Interviewer: The target is a DUF2513 domain-containing protein from Paracoccus: MKLDLDLIRDILLWIEENQSIAHDDIHDIELPGHNDHEVAYHVARLAKAGFVDATLQRVGGTDPGEIFLLYSIHAIEWPGHDLLEHLRDKTAMERAKGLLKAAGVKTLTELFKALQAEGADRLRLYLGGEI

The starting nanobody, numbered sequentially along its chain, is: QVKLEESGGGSVQTGGSLRLTCAASGRTSGVKVYGWFRQAPGKEREFVSGIFTRDGYTGYADSVKGRFTISRDNAKNTVDLQMNSLKPEDTAIYYCAAITLYFDPDTDSLIYYWGQGTQVTVSS

Structure prediction before any mutation:
């Protein structure tokens, strides 16, 4: 299944908006245009990369076939909040999608490092330039 | 509480067909996935097929893809497994499972409800 950055953003927004002080874990994100399998896959990618703290369950055990993945999301991690800011608006999302197409960017971790490097270059330009 | 009752098991020859039915009752509104699992003698329980309750997305173990079809009838609250082109390797006790939204904090895992199982025997 291909990485969908719009879905990544919408998952992170869902967690941001629905996480309560009562600390109920999130395990049933419903997003229009995406089935529950797609959502679970992207939650797993976020958790593996350290952007969310989640417990993951494989329904099919050890069988390598088409196996449902269920999840319980406990929190967004600090890198996850930073990732969301790079995806939040249309301009940020277009920049992120452009970087995802670049050579050597194949994972969320690689994309995040590229986004951070681009942000640092812009800050250096601002601090050292006339802008 | 979710209660599951399987039916439709039996004996068939290689190449035959069977249809298993799982009737769900009780507090079924919290069930996220219905699944079929099987256990052959001397082997561990393995996943066969599952269906998501919200959108009907289906998943299959590689060993049954193209031969088995899972379906759900919301009005009857039943989940069926149509098994075609049966092989001796499909011989097992087949269990219906309901996986809920409830997370068990003691085991850090989702809560499963299981049926009693129904025997399927495929002879050569």
């Amino acid at each position: 299944m291909k990485l969908d950055l719009d879905l990544i953003r919408d998952i992170l927004l869902w967690i941001e908006e629905n996480q309560s002080i009562a600390h109920d874990d999130i395990h049933d994100i419903e997003l229009p245009g995406h089935n529950d399998h797609e959502v679970a896959y992207h939650v797993a990618r976020l958790a593996k990369a350290g952007f969310v703290d989640a417990t993951l369950q494989r329904v099919g055990g050890t069988d390598p076939g088409e196996i449902f993945l269920l999840y319980s999301i406990h929190a967004i991690e600090w890198p996850g909040h930073d990732l969301l800011e790079h995806l939040r608006d249309k301009t940020a999302m277009e920049r992120a999608k452009g970087l995802l197409k670049a050579a050597g960017v194949k994972t969320l971790t690689e994309l995040f490092k590229a986004l951070q490097a681009e942000g640092a270059d812009r800050l250096r330009l601002y601090l050292g330039g006339e802008i | 509480q979710v209660k599951l009752e399987e039916s439709g098991g039996g004996s068939v020859q290689t190449g035959g067909s069977l249809r298993l039915t799982c009737a769900a009752s009780g507090r079924t509104s919290g069930v996220k996935v219905y699944g079929w699992f099987r256990q052959a003698p001397g082997k561990e329980r393995e996943f066969v097929s599952g269906i998501f309750t919200r959108d009907g997305y289906t998943g299959y173990a590689d060993s049954v893809k193209g031969r088995f079809t899972i379906s759900r009838d919301n009005a009857k609250n039943t989940v069926d497994l149509q098994m075609n082109s049966l092989k001796p390797e499909d011989t097992a006790i087949y269990y219906c499972a309901a996986i809920t939204l409830y997370f068990d904090p003691d085991t850090d895992s989702l809560i499963y409800y299981w049926g009693q199982g129904t025997q399927v025997t495929v002879s050569s």

Designer: Every structure and every effect on binding here is a computational prediction, not a measurement.

Interviewer: The first variant is F52S. The binder's Phe52, in CDR2, rests against the target's Asp36, His37, Phe68 and Leu70. Does the swap weaken the interaction?

Designer: No, predicted binding is essentially unaffected, and the starting design remains the parent. Serine only grazes Asp36 and Phe68, while the binder's Phe103 picks up the target's Tyr71. The ring touches a good deal but appears dispensable.

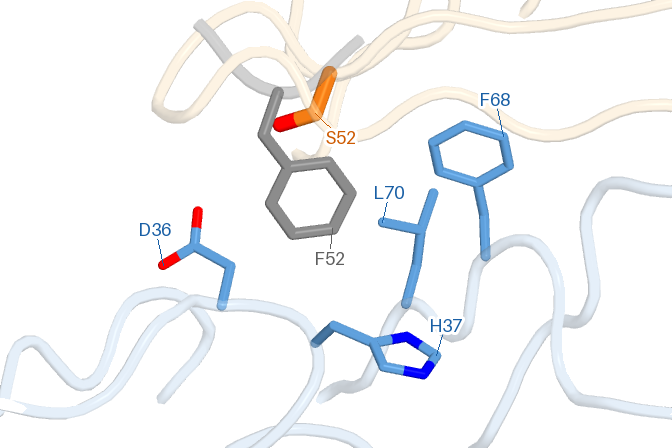
F52S beside the target's Asp36, His37, Phe68 and Leu70, with the old side chain gray, the new one orange and target residues blue. The close-ups each come from a single predicted structure, whose polar contacts are dashed; a bond that most other predictions lack is treated as absent in the text.

Interviewer: The binder's Asp55, also in CDR2, touches the target's Asn35 and hydrogen-bonds to the backbone of Asp36, despite their like charges. How would you characterise D55N?

Designer: Unfavourable: predicted binding suffers, so Asp55 stays. Removing a repulsion sounds helpful, but the variant has no reliable pose. The carboxylate may be a better hydrogen-bond acceptor here than an amide.

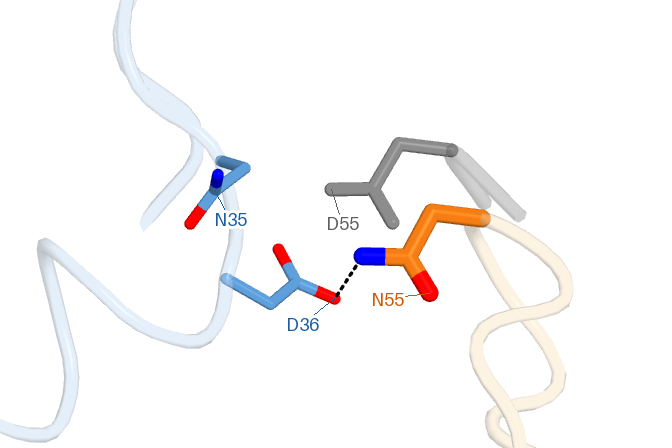
D55N with the target's Asn35 and Asp36.

Interviewer: In CDR1, Lys32 hydrogen-bonds to the backbone of the target's His27 and lies against Leu70. Is K32Y favourable or unfavourable?

Designer: Strongly unfavourable in the prediction, and the lysine is kept. No dependable binding arrangement emerges. A rigid ring probably cannot follow the path by which lysine's flexible chain brings its amine to that backbone.

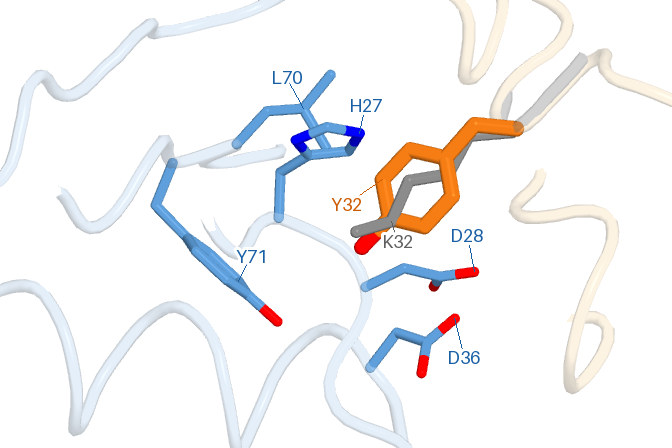
K32Y overlaid on the parent's pose, with the target's His27, Asp28, Asp36, Leu70 and Tyr71.

Interviewer: The binder's Arg54, in CDR2, contacts the target's Glu30 and forms a salt bridge with Asp36. Does R54K weaken or strengthen binding?

Designer: It is predicted to weaken it, so the parent stands. The variant's placement is uncertain. Lysine preserves the charge, which suggests that arginine's reach or its broad, hydrogen-bonding guanidinium group also matters.

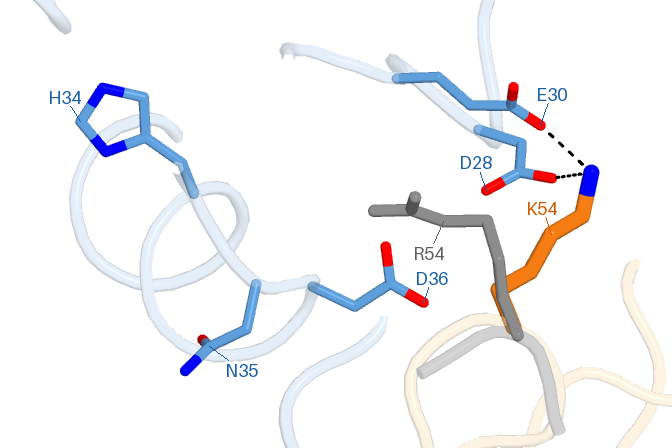
R54K with the target's Asp28, Glu30, His34, Asn35 and Asp36.

Interviewer: Tyr57 in CDR2 lies against the target's Asn35, His37 and Phe68 and hydrogen-bonds to Glu66. Should I prioritize Y57T?

Designer: No, predicted binding falls sharply, and the complex cannot be modelled with confidence. Threonine has a hydroxyl too, but is probably too short to span those residues. Tyr57 stays.

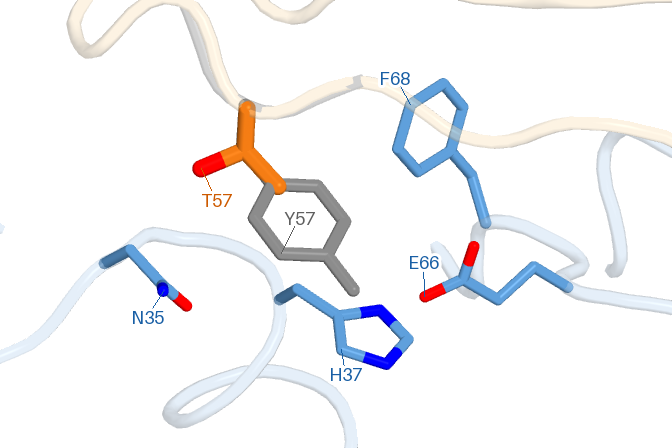
Y57T overlaid on the parent's pose, with the target's Asn35, His37, Glu66 and Phe68.

Interviewer: Back to the binder's Lys32, with its hold on the target's His27 backbone and Leu70. Does K32F weaken the interaction?

Designer: Yes, the predicted loss is large, again without a trustworthy pose, and the swap is dropped. Rings fare badly with or without a hydroxyl, so the likely problem is their bulk or the missing charged amine.

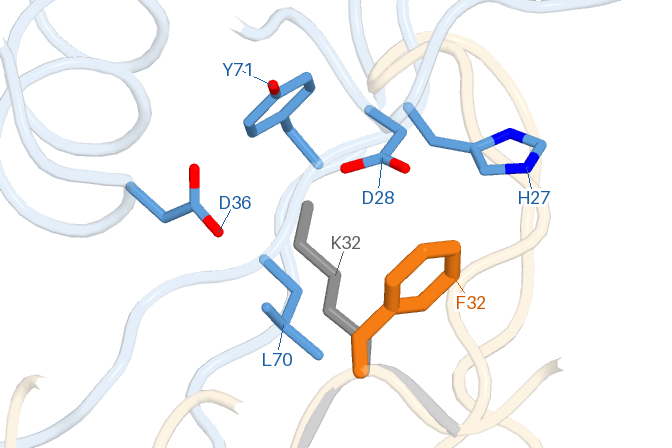
K32F overlaid on the parent's pose, with the target's His27, Asp28, Asp36, Leu70 and Tyr71.

Interviewer: In CDR3, Leu110 sits against Gln57 and Leu70 on the target's strands. What is the effect of L110F?

Designer: Favourable: predicted binding improves, and this variant becomes the parent. Phenylalanine keeps both contacts, adds the target's His27 and Tyr71, and its backbone hydrogen-bonds to Gln57. The binder's Lys32 also meets the target's Asp36. A closer fit against the strands may help, though that need not depend on the ring itself.

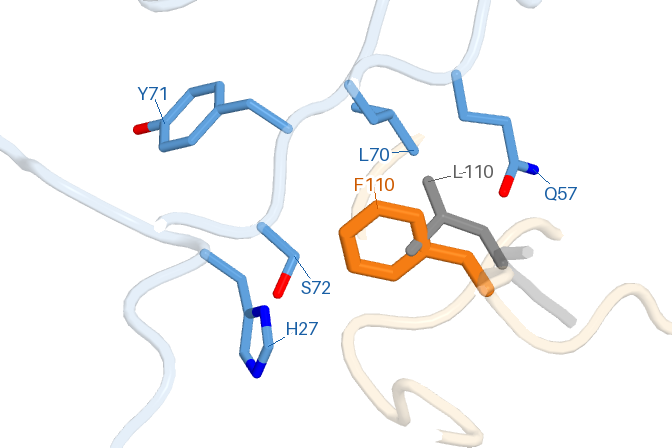
L110F with the target's His27, Gln57, Leu70, Tyr71 and Ser72.

Interviewer: In this parent, the binder's Arg54 touches the target's Glu30, salt-bridges to Asp36 and hydrogen-bonds to the His34 backbone. Is R54L favourable or unfavourable?

Designer: Very unfavourable, by the prediction, so arginine remains. No convincing pose is found. Leucine can form neither polar link and would put a greasy side chain beside two acids, which plausibly explains the large drop.

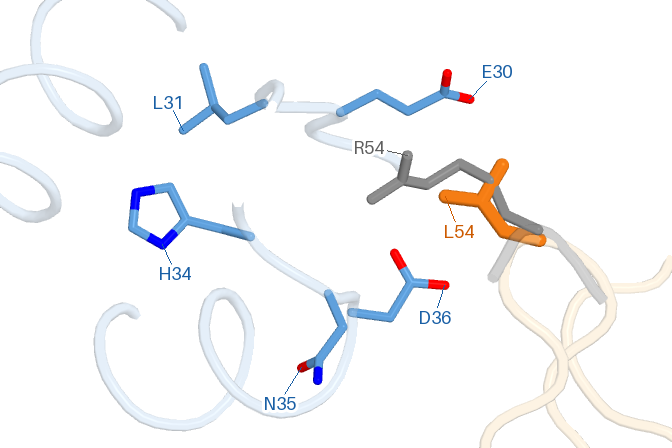
R54L with the target's Glu30, Leu31, His34, Asn35 and Asp36.

Interviewer: The binder's Tyr57 now hydrogen-bonds to the target's His37 and leans on both it and Phe68. Does Y57D weaken or strengthen binding?

Designer: Predicted binding weakens greatly, the pose is unresolved, and the parent is retained. Aspartate brings negative charge to an acidic region, but neutral threonine also does badly, so losing the ring is the likelier common cause.

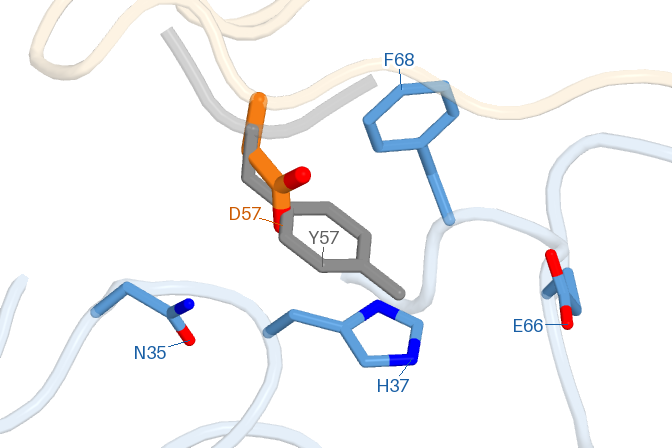
Y57D with the target's Asn35, His37, Glu66 and Phe68.

Interviewer: Leu101 in CDR3 contacts the target's Asp28 in the current parent. Should I prioritize L101P?

Designer: No, binding is expected to fall, so keep leucine. Proline touches the target's His27 instead. The binder's Lys32 loses its salt bridge to Asp36, and its Phe103 leaves the target's Ser72. Proline's constrained backbone may reshape the loop and disturb its neighbours.

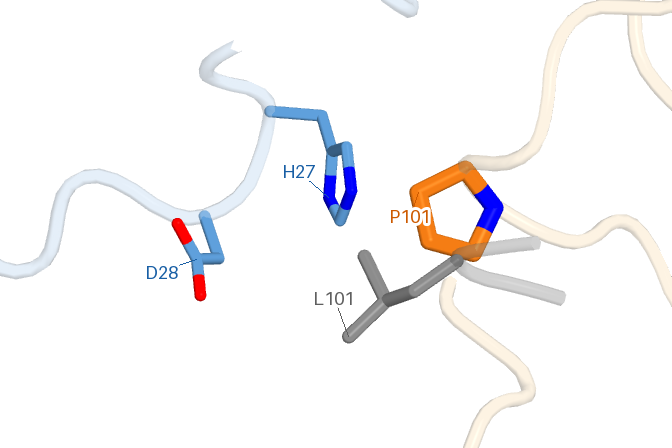
L101P with the target's His27 and Asp28.

Interviewer: The binder's Asp55 sits against the target's Asn35 and Asp36, still bonding to the latter's backbone. Does D55S weaken the interaction?

Designer: Yes, and by a wide predicted margin, so it is not carried forward. Serine still touches Asn35 and hydrogen-bonds with Asp36. The binder's Lys32 trades the target's Asp36 for the His27 backbone, while Arg54 loses the His34 backbone and gains a salt bridge to Asp28. These contacts don't explain so large a loss. Since asparagine also does worse, the carboxylate may help organise CDR2.

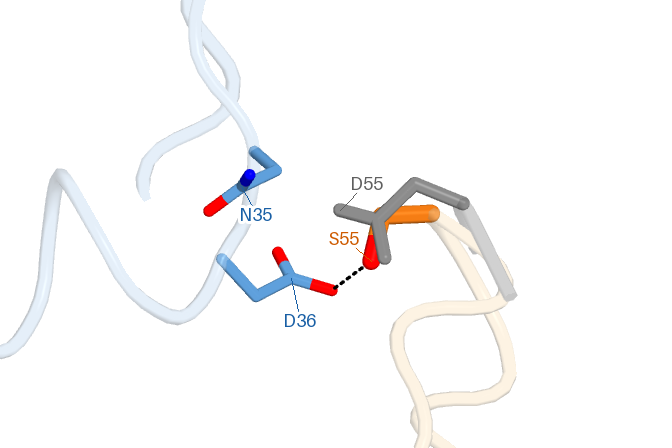
D55S with the target's Asn35 and Asp36.

Interviewer: Val33 in CDR1 touches the target's Phe68. How would you characterise V33L?

Designer: Favourable: modelled binding improves, and the new parent carries V33L/L110F. Leucine keeps Phe68 and extends to the target's Val59, while the binder's framework Phe47 gains the target's Ile67. The longer side chain probably fills out this hydrophobic patch.

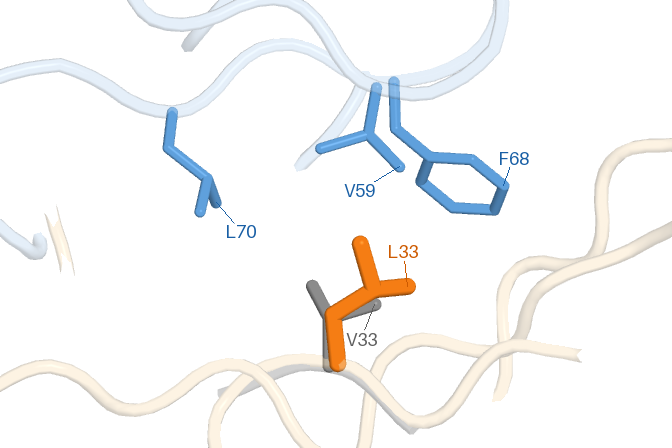
V33L with the target's Val59, Phe68 and Leu70.

Interviewer: The binder's Phe110 now contacts the target's His27, Gln57, Leu70, Tyr71 and Ser72, with a backbone hydrogen bond to Gln57. Is F110P favourable or unfavourable?

Designer: Neither; it looks neutral in the prediction, and Phe110 stays. Proline keeps only the packing on Gln57 and Leu70. The binder's Phe103 leaves the target's Thr55 and gains Tyr71, and its Asp108 hydrogen-bonds to Ser72, though close to the target's like-charged Asp25. These CDR3 adjustments may offset the missing ring.

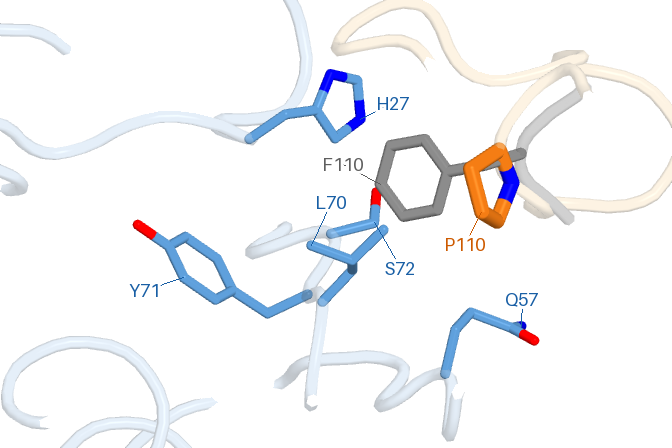
F110P with the target's His27, Gln57, Leu70, Tyr71 and Ser72.

Interviewer: The binder's Arg54 still touches the target's Glu30 and pairs with Asp36. Does R54I weaken or strengthen binding?

Designer: It weakens predicted binding severely and is set aside. Isoleucine hardly reaches either acid, and the binder's Phe47 and Phe103 lose contacts too. New hydrogen bonds, from its Tyr60 to the target's Glu66 and its Tyr112 to Gln57, don't compensate. With lysine costing less than either hydrophobic swap, both charge and arginine's shape seem to count.

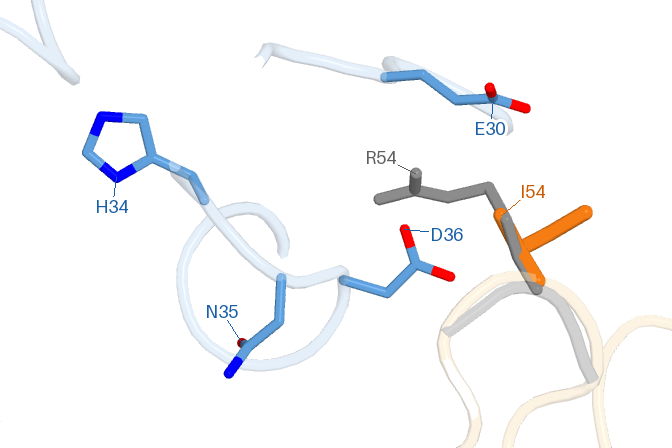
R54I with the target's Glu30, His34, Asn35 and Asp36.

Interviewer: Consider the binder's Phe110 again, spread across the target's His27, Gln57 and Leu70 to Ser72. Should I prioritize F110V?

Designer: No particular reason; predicted binding is about the same, and so the parent is unchanged. Valine touches only Gln57. The binder's Ile99 gains the target's Val59, but Phe47 loses Val59 and Ile67, and Lys32 loses a salt bridge to Asp28. The contacts don't explain the tie. Still, proline and valine both match phenylalanine, so this parent apparently doesn't need a ring here.

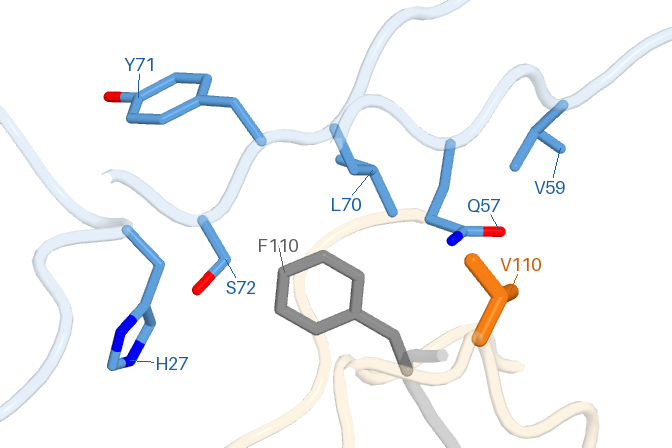
F110V with the target's His27, Gln57, Val59, Leu70, Tyr71 and Ser72.

Interviewer: Asp108 in CDR3 touches and hydrogen-bonds to the target's Thr55. Does D108V weaken the interaction?

Designer: No, the interaction is predicted to tighten, and the swap is kept. Valine gives up the hydrogen bond but nestles against Thr55 and Ser72. The binder's Lys32 shifts from its salt bridges with the target's Asp28 and Asp36 to hydrogen bonds with His27. The gain may come from better packing, or from removing a negative charge near the target's Asp25.

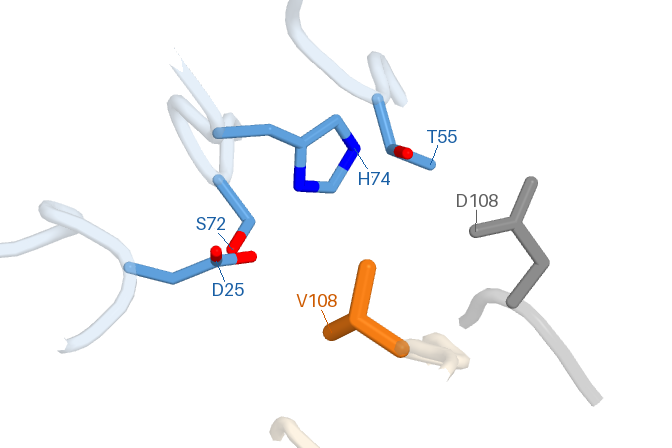
D108V with the target's Asp25, Thr55, Ser72 and His74.

Interviewer: Which design is best overall?

Designer: The one carrying V33L/D108V/L110F, which has a confidently modelled interface and is predicted to bind far better than the start.

Its sequence is: QVKLEESGGGSVQTGGSLRLTCAASGRTSGVKLYGWFRQAPGKEREFVSGIFTRDGYTGYADSVKGRFTISRDNAKNTVDLQMNSLKPEDTAIYYCAAITLYFDPDTVSFIYYWGQGTQVTVSS

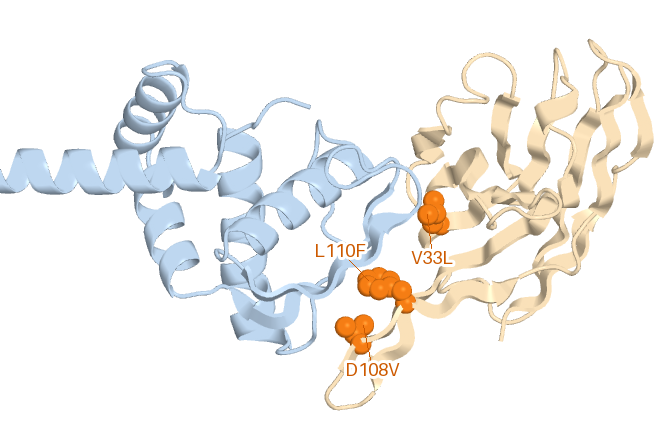
The whole final complex, with the target pale blue, the binder pale orange and side chains that differ from the start as orange spheres.

Interviewer: What does this target want from a binder?

Designer: Along the target's acidic loops and His37, the predictions favor the original residues: Lys32 reaching the target's His27, Arg54 pairing with Glu30 and Asp36, Asp55 at the Asp36 backbone, and Tyr57 across His37 and Phe68.

On the target's strands, they favor hydrophobic side chains: Leu33 against Val59 and Phe68, Val108 against Thr55 and Ser72, and Phe110 against Gln57 and Leu70. Phenylalanine outdoes leucine at binder position 110, though proline and valine do about as well once Leu33 is present. Position 52 tolerates serine in the starting design.

The predictions argue against aromatic rings at binder position 32, lysine or hydrophobic residues at 54, neutralising Asp55, short side chains at 57 and proline at 101.